# Designing a minibinder for a Pseudonocardia FMN-binding protein

A methionine on a strand of the target sits at the heart of this site, lying against two helices of the starting binder, with arginines on either flank. The target is a pyridoxamine 5'-phosphate oxidase-related FMN-binding protein from Pseudonocardia, and the binder has 75 residues. None of these binders has been made or tested, so every structure and outcome is a prediction.

Target sequence: MADATGIANGTGIALTEEITERINGALAGKKPVTVTYVGLDDRPHMSLRGSTHVHGPDQLAIWVRHASGGIVDAIARNPAVGLLYRDSDSRTTYVFSGRAAVVDDEAVRSAVFDASPEPERDHDPDRKGVAVVVDLDEVKGGTVGGTQVSMSR

Starting binder: SNFFSMDLIEKLLLASMRREIESAEANGKPEQAKKLEEAYQKALKAKNSEEFYDYVDEFFEILMENAPYFEKDVQ

Here is the predicted structure of the unmutated complex.
């Protein structure tokens, strides 16, 4: 069981205001989130995903401009993903792991697209892409010398 | 020190960094590949997570030397 401060062993992850601000401001702050996933070649792949944002209290989301290939094909076979937020200026790190899936629901697609930063929306104005939602399993990190969090389901 | 109880994400990052080094070589960028390898080796030898992510910073700075990296994946 997780508590509201994010320090727990057990059920539930509750993303804090600090983590939410960091993730949702990542692209504007020039600290885009790194996403790692297991490719079709059974090897780790990584990419920077400027559209990454908090979708719910235990969920992140990404707007992926291409509806097939790359991460989309990969997570259909193996949904395991890792994400890294790193701000080298403040030495702040948040690492996430979870299970990613394409969500076709139109309300979810609209929410994920609209919550993506404007530069990312401008790259897919016709919404040809897909919404990828990550159900989080673990969140760890903090600022060097500051409060650390460790949440897991 | 940390071999360090790396979590899944740190192991995935290291393996992905290895792939980026291979890619730099394959794309005719041996100087970049060498710099990436040096940062990678520092990350491998990090004593704790704080040092590890400092060296991951170094790796990404080298990876992005020619332009801001805001694409959906590393290519």
């Amino acid at each position: 069981m997780a508590d509201a401060t994010g320090i727990a062993n057990g059920t539930g992850i509750a993303l804090t205001e600090e983590i939410t601000e960091r993730i949702n401001g990542a692209l504007a702050g020039k600290k885009p989130v790194t996403v790692t996933y297991v490719g079709l070649d059974d090897r780790p792949h990584m990419s920077l995903r400027g559209s990454t944002h908090v979708h719910g209290p235990d969920q992140l989301a990404i707007w992926v401009r291409h509806a097939s290939g790359g991460i989309v094909d990969a997570i259909a076979r193996n949904p395991a993903v890792g994400l890294l937020y790193r701000d080298s200026d403040s030495r702040t790190t948040y690492v996430f792991s979870g299970r990613a899936a394409v969500v076709d629901d139109e309300a979810v697609r609209s929410a994920v697209f609209d919550a993506s930063p404007e530069p990312e929306r401008d790259h897919d104005p016709d919404r040809k892409g897909v919404a990828v939602v990550v159900d989080l399993d673990e969140v760890k990190g903090g600022t060097v010398g500051g409060t650390q969090v460790s949440m897991s389901r | 020190s940390n071999f360090f109880s790396m979590d899944l994400i740190e192991k995935l990052l290291l393996a992905s960094m290895r792939r980026e080094i291979e890619s730099a070589e394959a794309n005719g960028k041996p100087e970049q590949a060498k710099k990436l390898e040096e940062a990678y080796q520092k990350a491998l030898k990090a004593k704790n997570s704080e040092e590890f992510y400092d060296y991951v910073d170094e790796f990404f700075e080298i990876l992005m030397e020619n332009a801001p990296y805001f694409e959906k994946d590393v290519q």

The binder's first and third helices meet the target's Met46, while its C-terminal tail lies near the target's Ser47. Each design mutates the running best, initially the starting binder, and is compared with it.

## The first helix and the tail

Q: What happens with glutamate in place of Asp7, tyrosine in place of Arg19, glutamine in place of Glu20 and glycine in place of Glu22?

A: The design comes out behind in the prediction, with no reliable placement on the target. Originally, Asp7 pairs with the target's Lys140 and Glu22 with its Arg43, while Arg19 and Glu20 lie along its Arg43, His45 and Met46. Glycine removes a charge and may loosen the helix, but the four mutations cannot be separated.

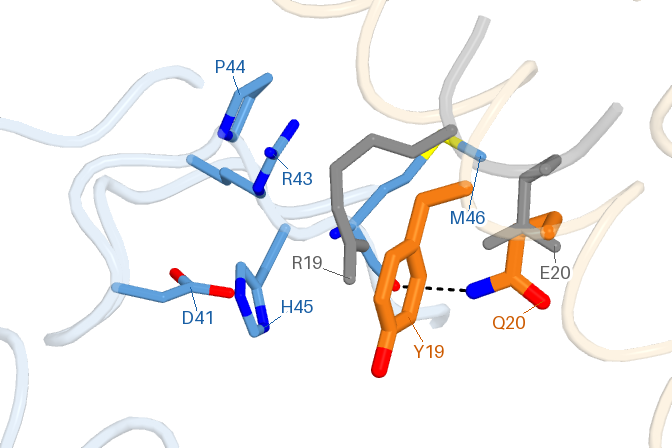
Tyrosine in place of Arg19 and glutamine in place of Glu20 near the target's Arg43, His45 and Met46, with old side chains gray, new ones orange and target residues blue. Each close-up shows one of several predicted models, with close polar atoms joined by dashes; the text goes by what most predictions agree on, which may be fewer bonds.

Q: How about alanine in place of Ser16, lysine in place of Ser23 and leucine in place of Gln75?

A: Together they are predicted to boost binding greatly, giving a new running best. Ser16 meets only the target's Met46, whereas alanine also nestles against Pro44 and His45, suggesting that a small nonpolar group suits this spot. Lys23 finds no lasting partner, Leu75 grazes the target's Glu120, and the binder's Glu71 gains a hydrogen bond to the target's Tyr37. The credit belongs to the set.

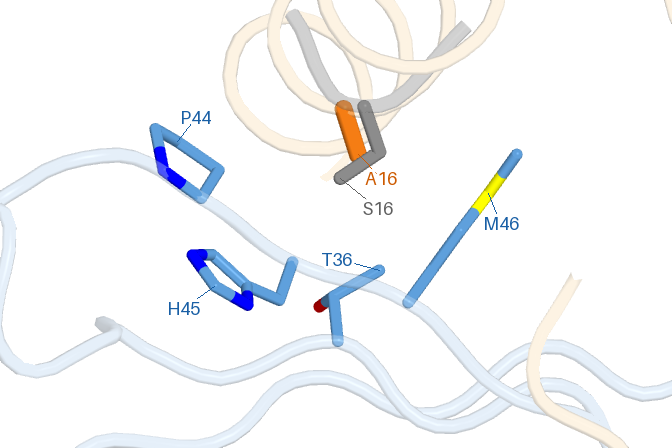
Alanine in place of Ser16, beside the target's Pro44, His45 and Met46.

Q: What does leucine in place of Phe70 do?

A: This tail mutation is predicted to weaken binding sharply. The aromatic ring rests against the target's Met46 and Leu48, but leucine only brushes Leu48. The neighboring Glu71 also loses its hold on the target's Tyr37, Ser47 and Arg49, so the ring probably helps position the tail.

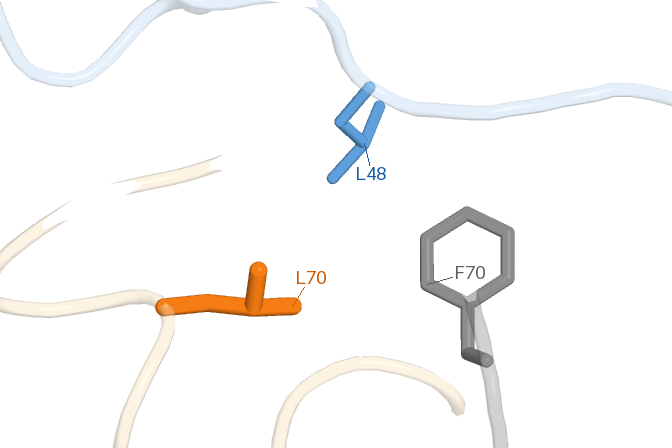
Leucine in place of Phe70 near the target's Leu48, with the old binder laid onto the new pose.

Q: What follows from valine in place of both Leu12 and Ala16?

A: The pair comes out far behind in the prediction. Val12 keeps the target's Pro44 and adds Thr36, but Val16 retains only Met46, giving up Pro44 and His45. The binder's Arg19 loses its hydrogen bond to that histidine. Branched valine may be too bulky at position 16, and it also favors helices less than either residue it replaces.

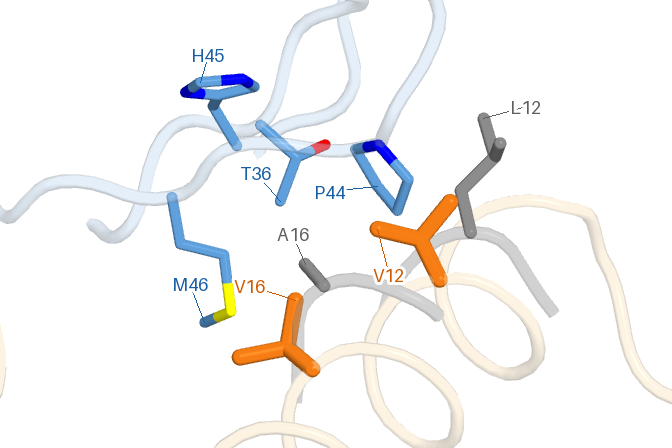
Valine in place of Leu12 and Ala16, near the target's Thr36, Pro44, His45 and Met46.

## Across both contact helices

Q: What about leucine in place of Ile9, glutamine in place of Ala16, glutamate in place of Asp54 and leucine in place of Phe70?

A: The prediction puts this design far behind, and its position on the target is uncertain. In the running best, Ile9 lies against the target's Val95 and Asp54 pairs with its Arg86 and Arg91. Leu70 is already costly alone, and glutamine may crowd the space that Ala16 fills.

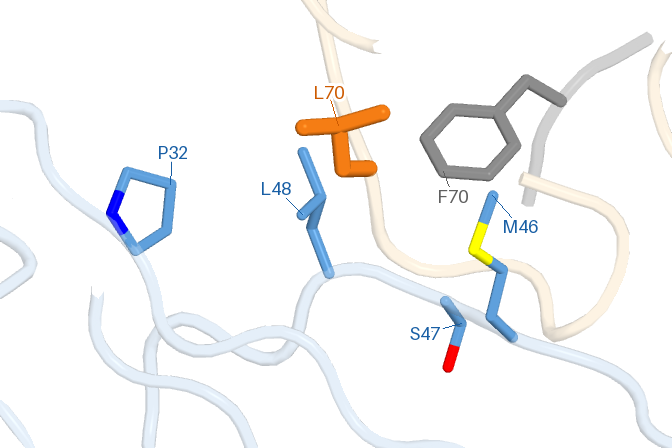
Leucine in place of Phe70 near the target's Met46 and Leu48, with the variant laid onto the earlier design's pose.

Q: How does the binder fare with arginine in place of Ala16, asparagine in place of Asp54, serine in place of Asp57 and aspartate in place of Glu71?

A: Predicted binding diminishes greatly, and no convincing complex forms. The mutations remove the charges facing the target's Arg86 and Arg91, shorten the side chain that reaches its Tyr37 and Arg49, and put a long, charged residue at snug position 16. Any of these could contribute.

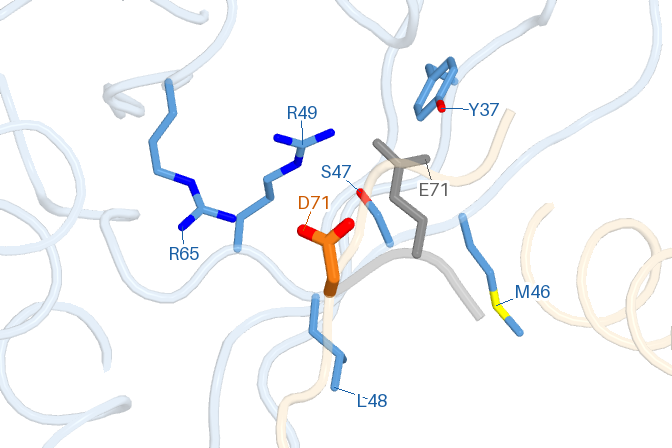
Aspartate in place of Glu71 near the target's Tyr37, Ser47 and Arg49, with the variant laid onto the earlier design's pose.

Q: And alanine in place of Ile9, histidine in place of Arg19, aspartate in place of Glu20 and glutamate in place of Phe60?

A: These are predicted to weaken binding severely, leaving the binding mode unresolved. Arg19 normally pairs with the target's Asp41 and hydrogen-bonds to its His45, while Phe60 covers its Thr34 and Met46. Histidine lacks arginine's reach, and glutamate brings charge to a largely nonpolar patch, both plausible costs.

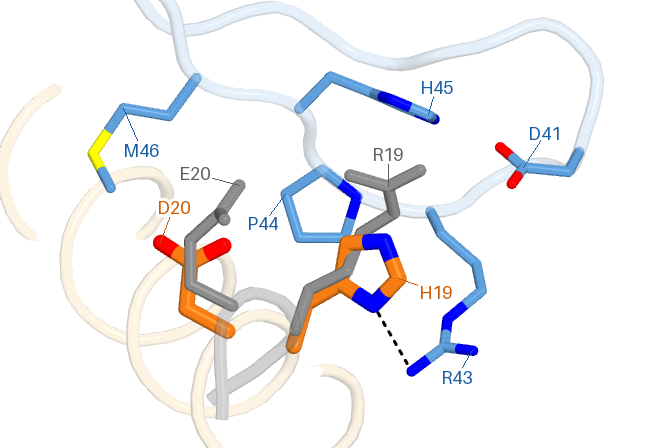
Histidine in place of Arg19 and aspartate in place of Glu20, near the target's Asp41, His45 and Met46.

Q: What comes of aspartate in place of Glu50, glycine in place of Asp57 and leucine in place of Phe70?

A: The design falls far behind in the prediction, without a trustworthy pose. Beforehand, Glu50 pairs with the target's Arg91 and Asp57 with its Arg86. Glycine cannot form a salt bridge and tends to destabilize helices, though Leu70 might account for the loss alone.

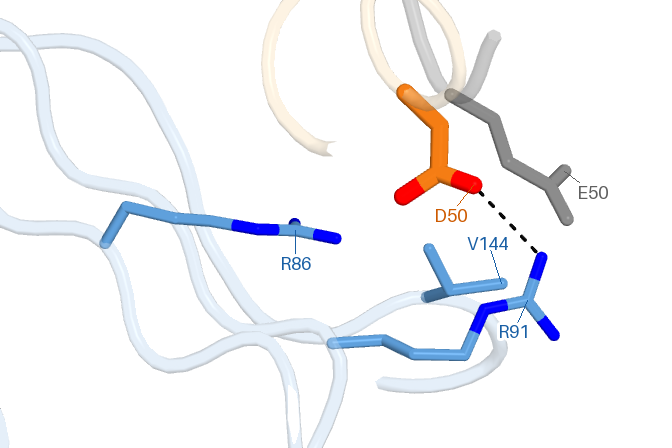
Aspartate in place of Glu50, near the target's Arg86, Arg91 and Val144.

Q: What is the effect of threonine in place of Asp7, asparagine in place of Arg19, glutamine in place of Glu20 and glycine in place of Glu71?

A: They are predicted to diminish binding. Thr7 loses the salt bridge to the target's Lys140, and Asn19 trades the target's Asp41 and His45 for hydrogen bonds to Arg43 and the Pro44 backbone. Gln20 still meets the target's Met46, but Gly71 lets go of its Tyr37 and the stretch from Ser47 to Arg49. The new bonds apparently do not repay the losses.

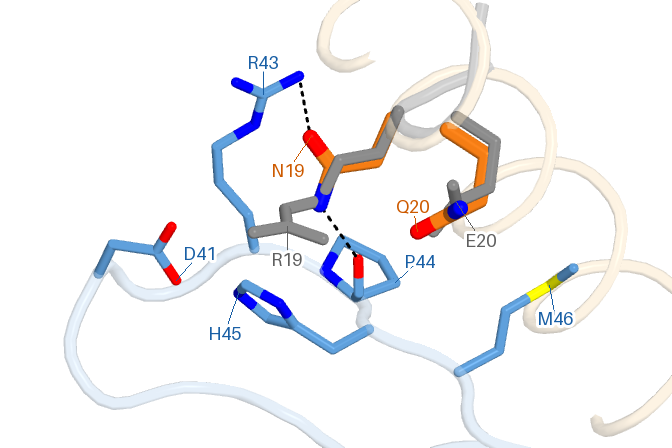
Asparagine in place of Arg19 and glutamine in place of Glu20, near the target's Asp41, Arg43, Pro44 and Met46.

Q: What happens with aspartate in place of Glu50 and glycine in place of Val74?

A: This pair comes out ahead in the prediction and is carried forward. Asp50 stays against the target's Val144 but loses Arg91. Gly74 gives up valine's contacts with the target's Leu27, Pro32, Leu48 and Gly50, and just skims Glu120 and His123. The contacts do not explain the gain, though glycine may let the tail settle differently.

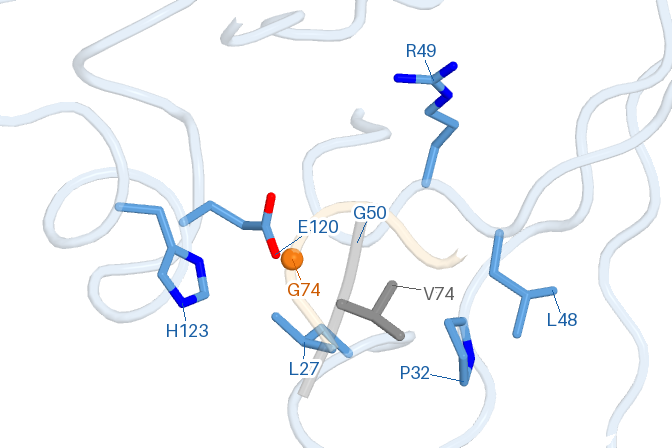
Glycine in place of Val74, with the target's Leu27, Pro32, Leu48, Glu120 and His123.

## Along the target's central strands

Q: What does glycine in place of Ala15 do?

A: It is predicted to strengthen binding, and the design becomes the running best. Alanine presses against the target's Pro44, which glycine scarcely reaches. The binder's Leu13 gains the target's Thr36 and Leu84, while its Met17 and Glu20 ease away from the target's Met46. Losing the methyl group may let the first helix reseat itself.

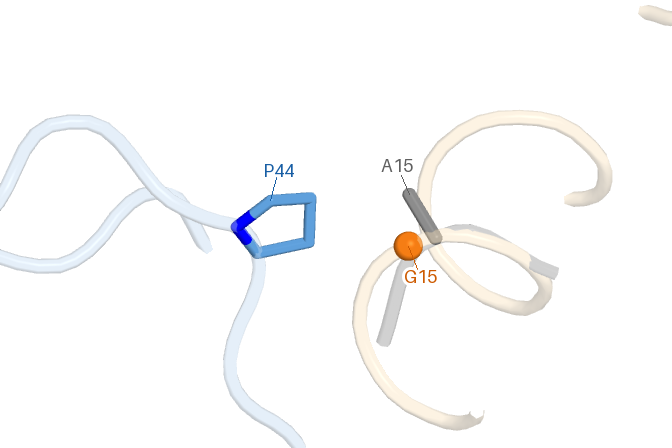
Glycine in place of Ala15, beside the target's Pro44.

Q: And isoleucine in place of Phe60?

A: Predicted binding is essentially unchanged, so the running best stays. The pose shifts, and this third-helix position leaves the target's Thr34 and Met46 for Leu48. The binder's Arg19 gains a salt bridge to the target's Asp41 as Asp54 loses one to Arg91, so the exchanges may roughly cancel.

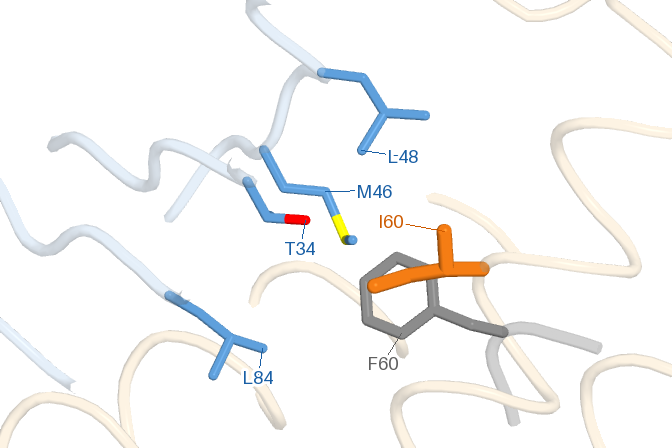
Isoleucine in place of Phe60, near the target's Thr34, Met46 and Leu48.

Q: How about glutamine in place of Glu10, tyrosine in place of Leu13, lysine in place of Glu20 and histidine in place of Glu71?

A: The set is predicted to weaken binding. Tyr13 keeps leucine's contacts with the target's Thr36 and Leu84 and adds hydrogen bonds to Thr34 and the Leu84 backbone. Lys20 bonds to the target's Met46 backbone, while Gln10 drifts off its Val95. The pose shifts, and position 71 leaves the target's Ser47 and Leu48 for Glu120 and His123. Burying new polar groups may cost more than their bonds return.

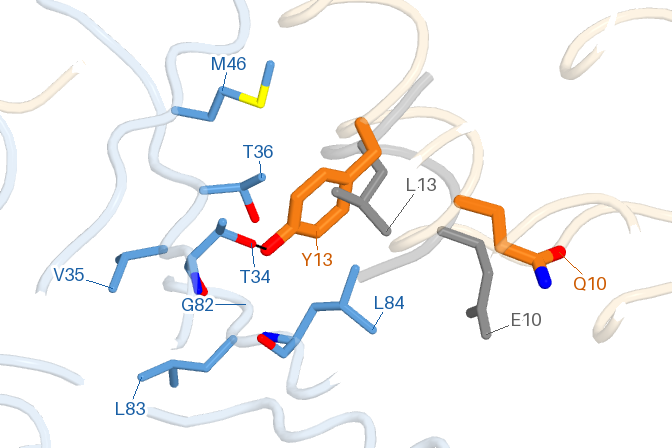
Tyrosine in place of Leu13 and glutamine in place of Glu10, near the target's Thr34, Thr36, Met46 and Leu84.

Q: What follows from alanine in place of Asn27, glutamate in place of Asp57, isoleucine in place of Phe60 and isoleucine in place of Lys72?

A: The combination is predicted to boost binding, and all four are kept. In a shifted pose, the longer Glu57 retains the target's Arg86, adds a salt bridge to Lys31 and hydrogen-bonds to Ser88, despite nearing the negative Asp87. Ile60 spans the target's Met46 and Leu48, which Phe70 now leaves, and Ile72 meets Leu48 as lysine did. Position 27 stays off the interface. Since Ile60 alone is neutral, Glu57 is a plausible but unproven contributor.

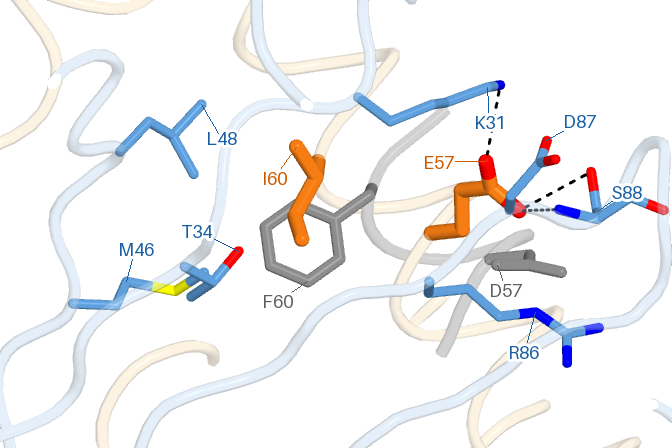
Glutamate in place of Asp57 and isoleucine in place of Phe60, with the target's Lys31, Met46, Leu48, Arg86 and Ser88.

## The patches around the target's Leu48 and Val95

Q: What about glutamine in place of Lys35 and phenylalanine in place of Met64?

A: A large drop in binding is predicted. Position 35, on the second helix, has no steady partner either way. Phe64 keeps methionine's contact with the target's Leu48 and adds Pro32, but the binder's Tyr69 loses the target's Pro32, Leu48 and Gly50. The new ring may be displacing the tyrosine.

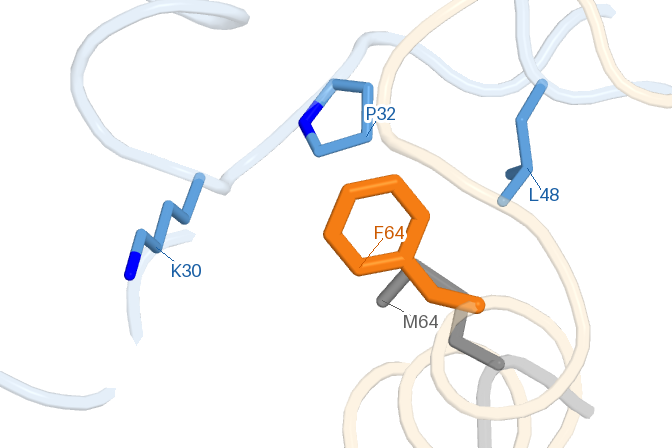
Phenylalanine in place of Met64, near the target's Pro32 and Leu48.

Q: What happens with glutamine in place of both Ile9 and Glu20?

A: The design comes out about level in the prediction and is not kept. Position 9 moves from the target's Gly82, Leu83 and Val95 to Ser97, while Gln20 meets its Met46 just as glutamate does. Both positions seem to tolerate a neutral polar side chain, at least together.

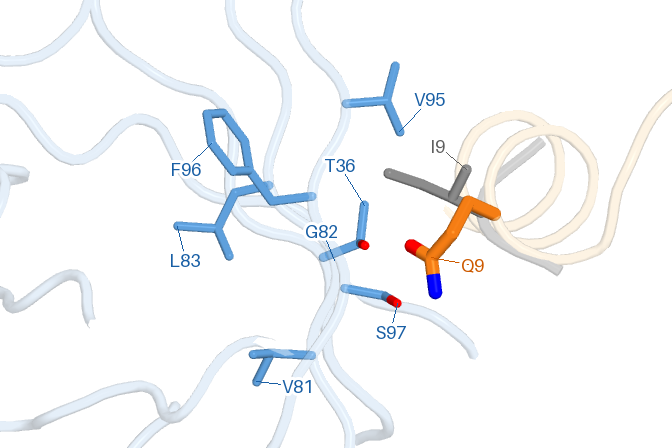
Glutamine in place of Ile9, near the target's Gly82, Leu83, Val95 and Ser97.

Q: How does the binder fare with alanine in place of Ser1, valine in place of Leu13, leucine in place of Ala16 and methionine in place of Arg18?

A: It lands far behind in the prediction, with no dependable docking position. Ser1 has no steady target contact, and Leu13 and Arg18 make only light ones, whereas Ala16 fits closely against the target's Pro44, His45 and Met46. Leucine's bulk there is the likeliest cause, although it is not tested alone.

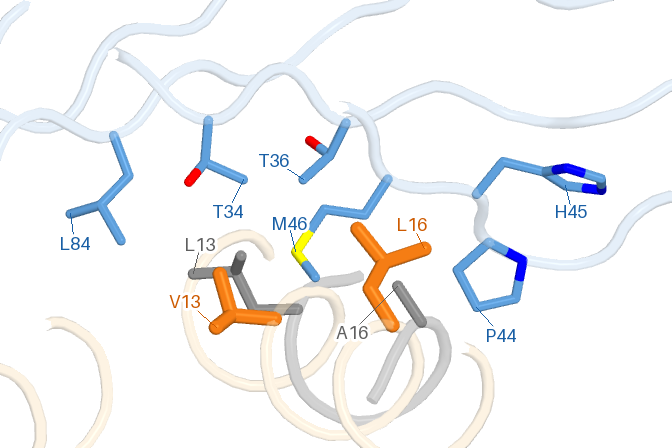
Leucine in place of Ala16 and valine in place of Leu13, near the target's Thr36, Pro44, His45 and Met46.

Q: And glutamine in place of Ile9 with phenylalanine in place of Met64?

A: These are predicted to diminish binding. Gln9 keeps only the target's Val95, and Phe64 stays on its Leu48. The binder's Glu61 loses its salt bridge to the target's Lys31, and Tyr69 again leaves the target's Pro32 and Gly50. That recurring loss points toward Phe64.

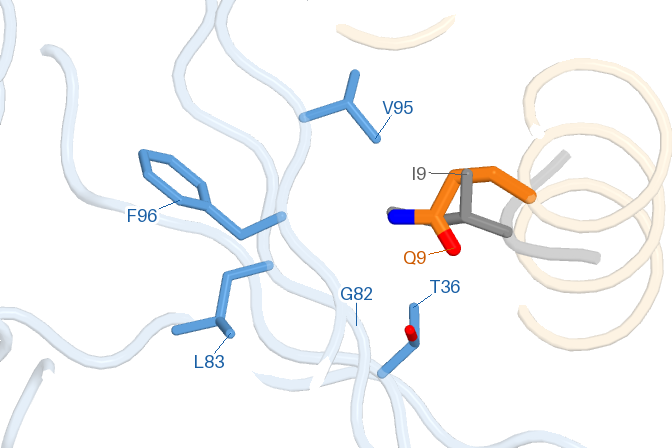
Glutamine in place of Ile9, near the target's Gly82, Leu83 and Val95.

## What this target wants

The best design overall is the one that introduces Glu57 and Ile72. It comes out far ahead of the starting binder in the prediction, with a confidently modelled interface.

Final binder: SNFFSMDLIEKLLLGAMRREIEKAEAAGKPEQAKKLEEAYQKALKAKNSDEFYDYVEEFIEILMENAPYFEIDGL

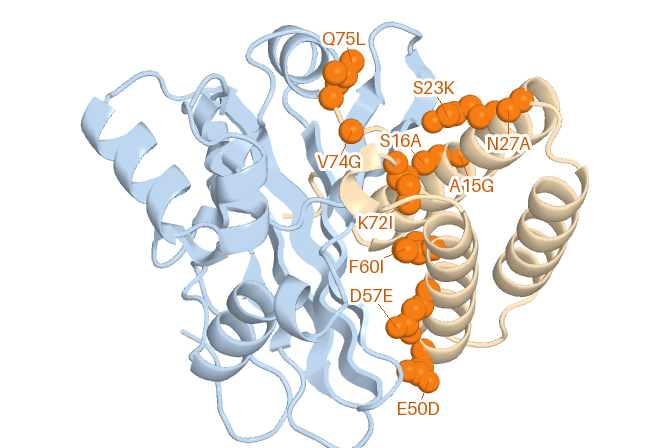
The final complex, with the target pale blue, the binder pale orange and side chains that differ from the start as orange spheres.

On the first helix, the predictions favor small residues facing the target's Pro44 to Met46: glycine at 15 and alanine at 16. The binder's Arg19 and Glu22 complement the target's Asp41 and Arg43.

On the third helix, they favor acidic side chains at 50, 54, 57 and 61, facing the target's Arg86, Arg91 and Lys31. The binder's Tyr53 covers the target's Leu84 and Val95, and nonpolar Ile60 and Met64 cover its Met46 and Leu48 patch. In the tail, the favored arrangement has Tyr69 against the target's Pro32, phenylalanine at 70, isoleucine at 72 and glycine at 74.

The predictions disfavor leucine at binder position 70. They also argue against larger residues at 16, phenylalanine at 64, replacing Arg19 or Glu71, and removing the third helix's negative charges, although that evidence comes only from designs with several mutations.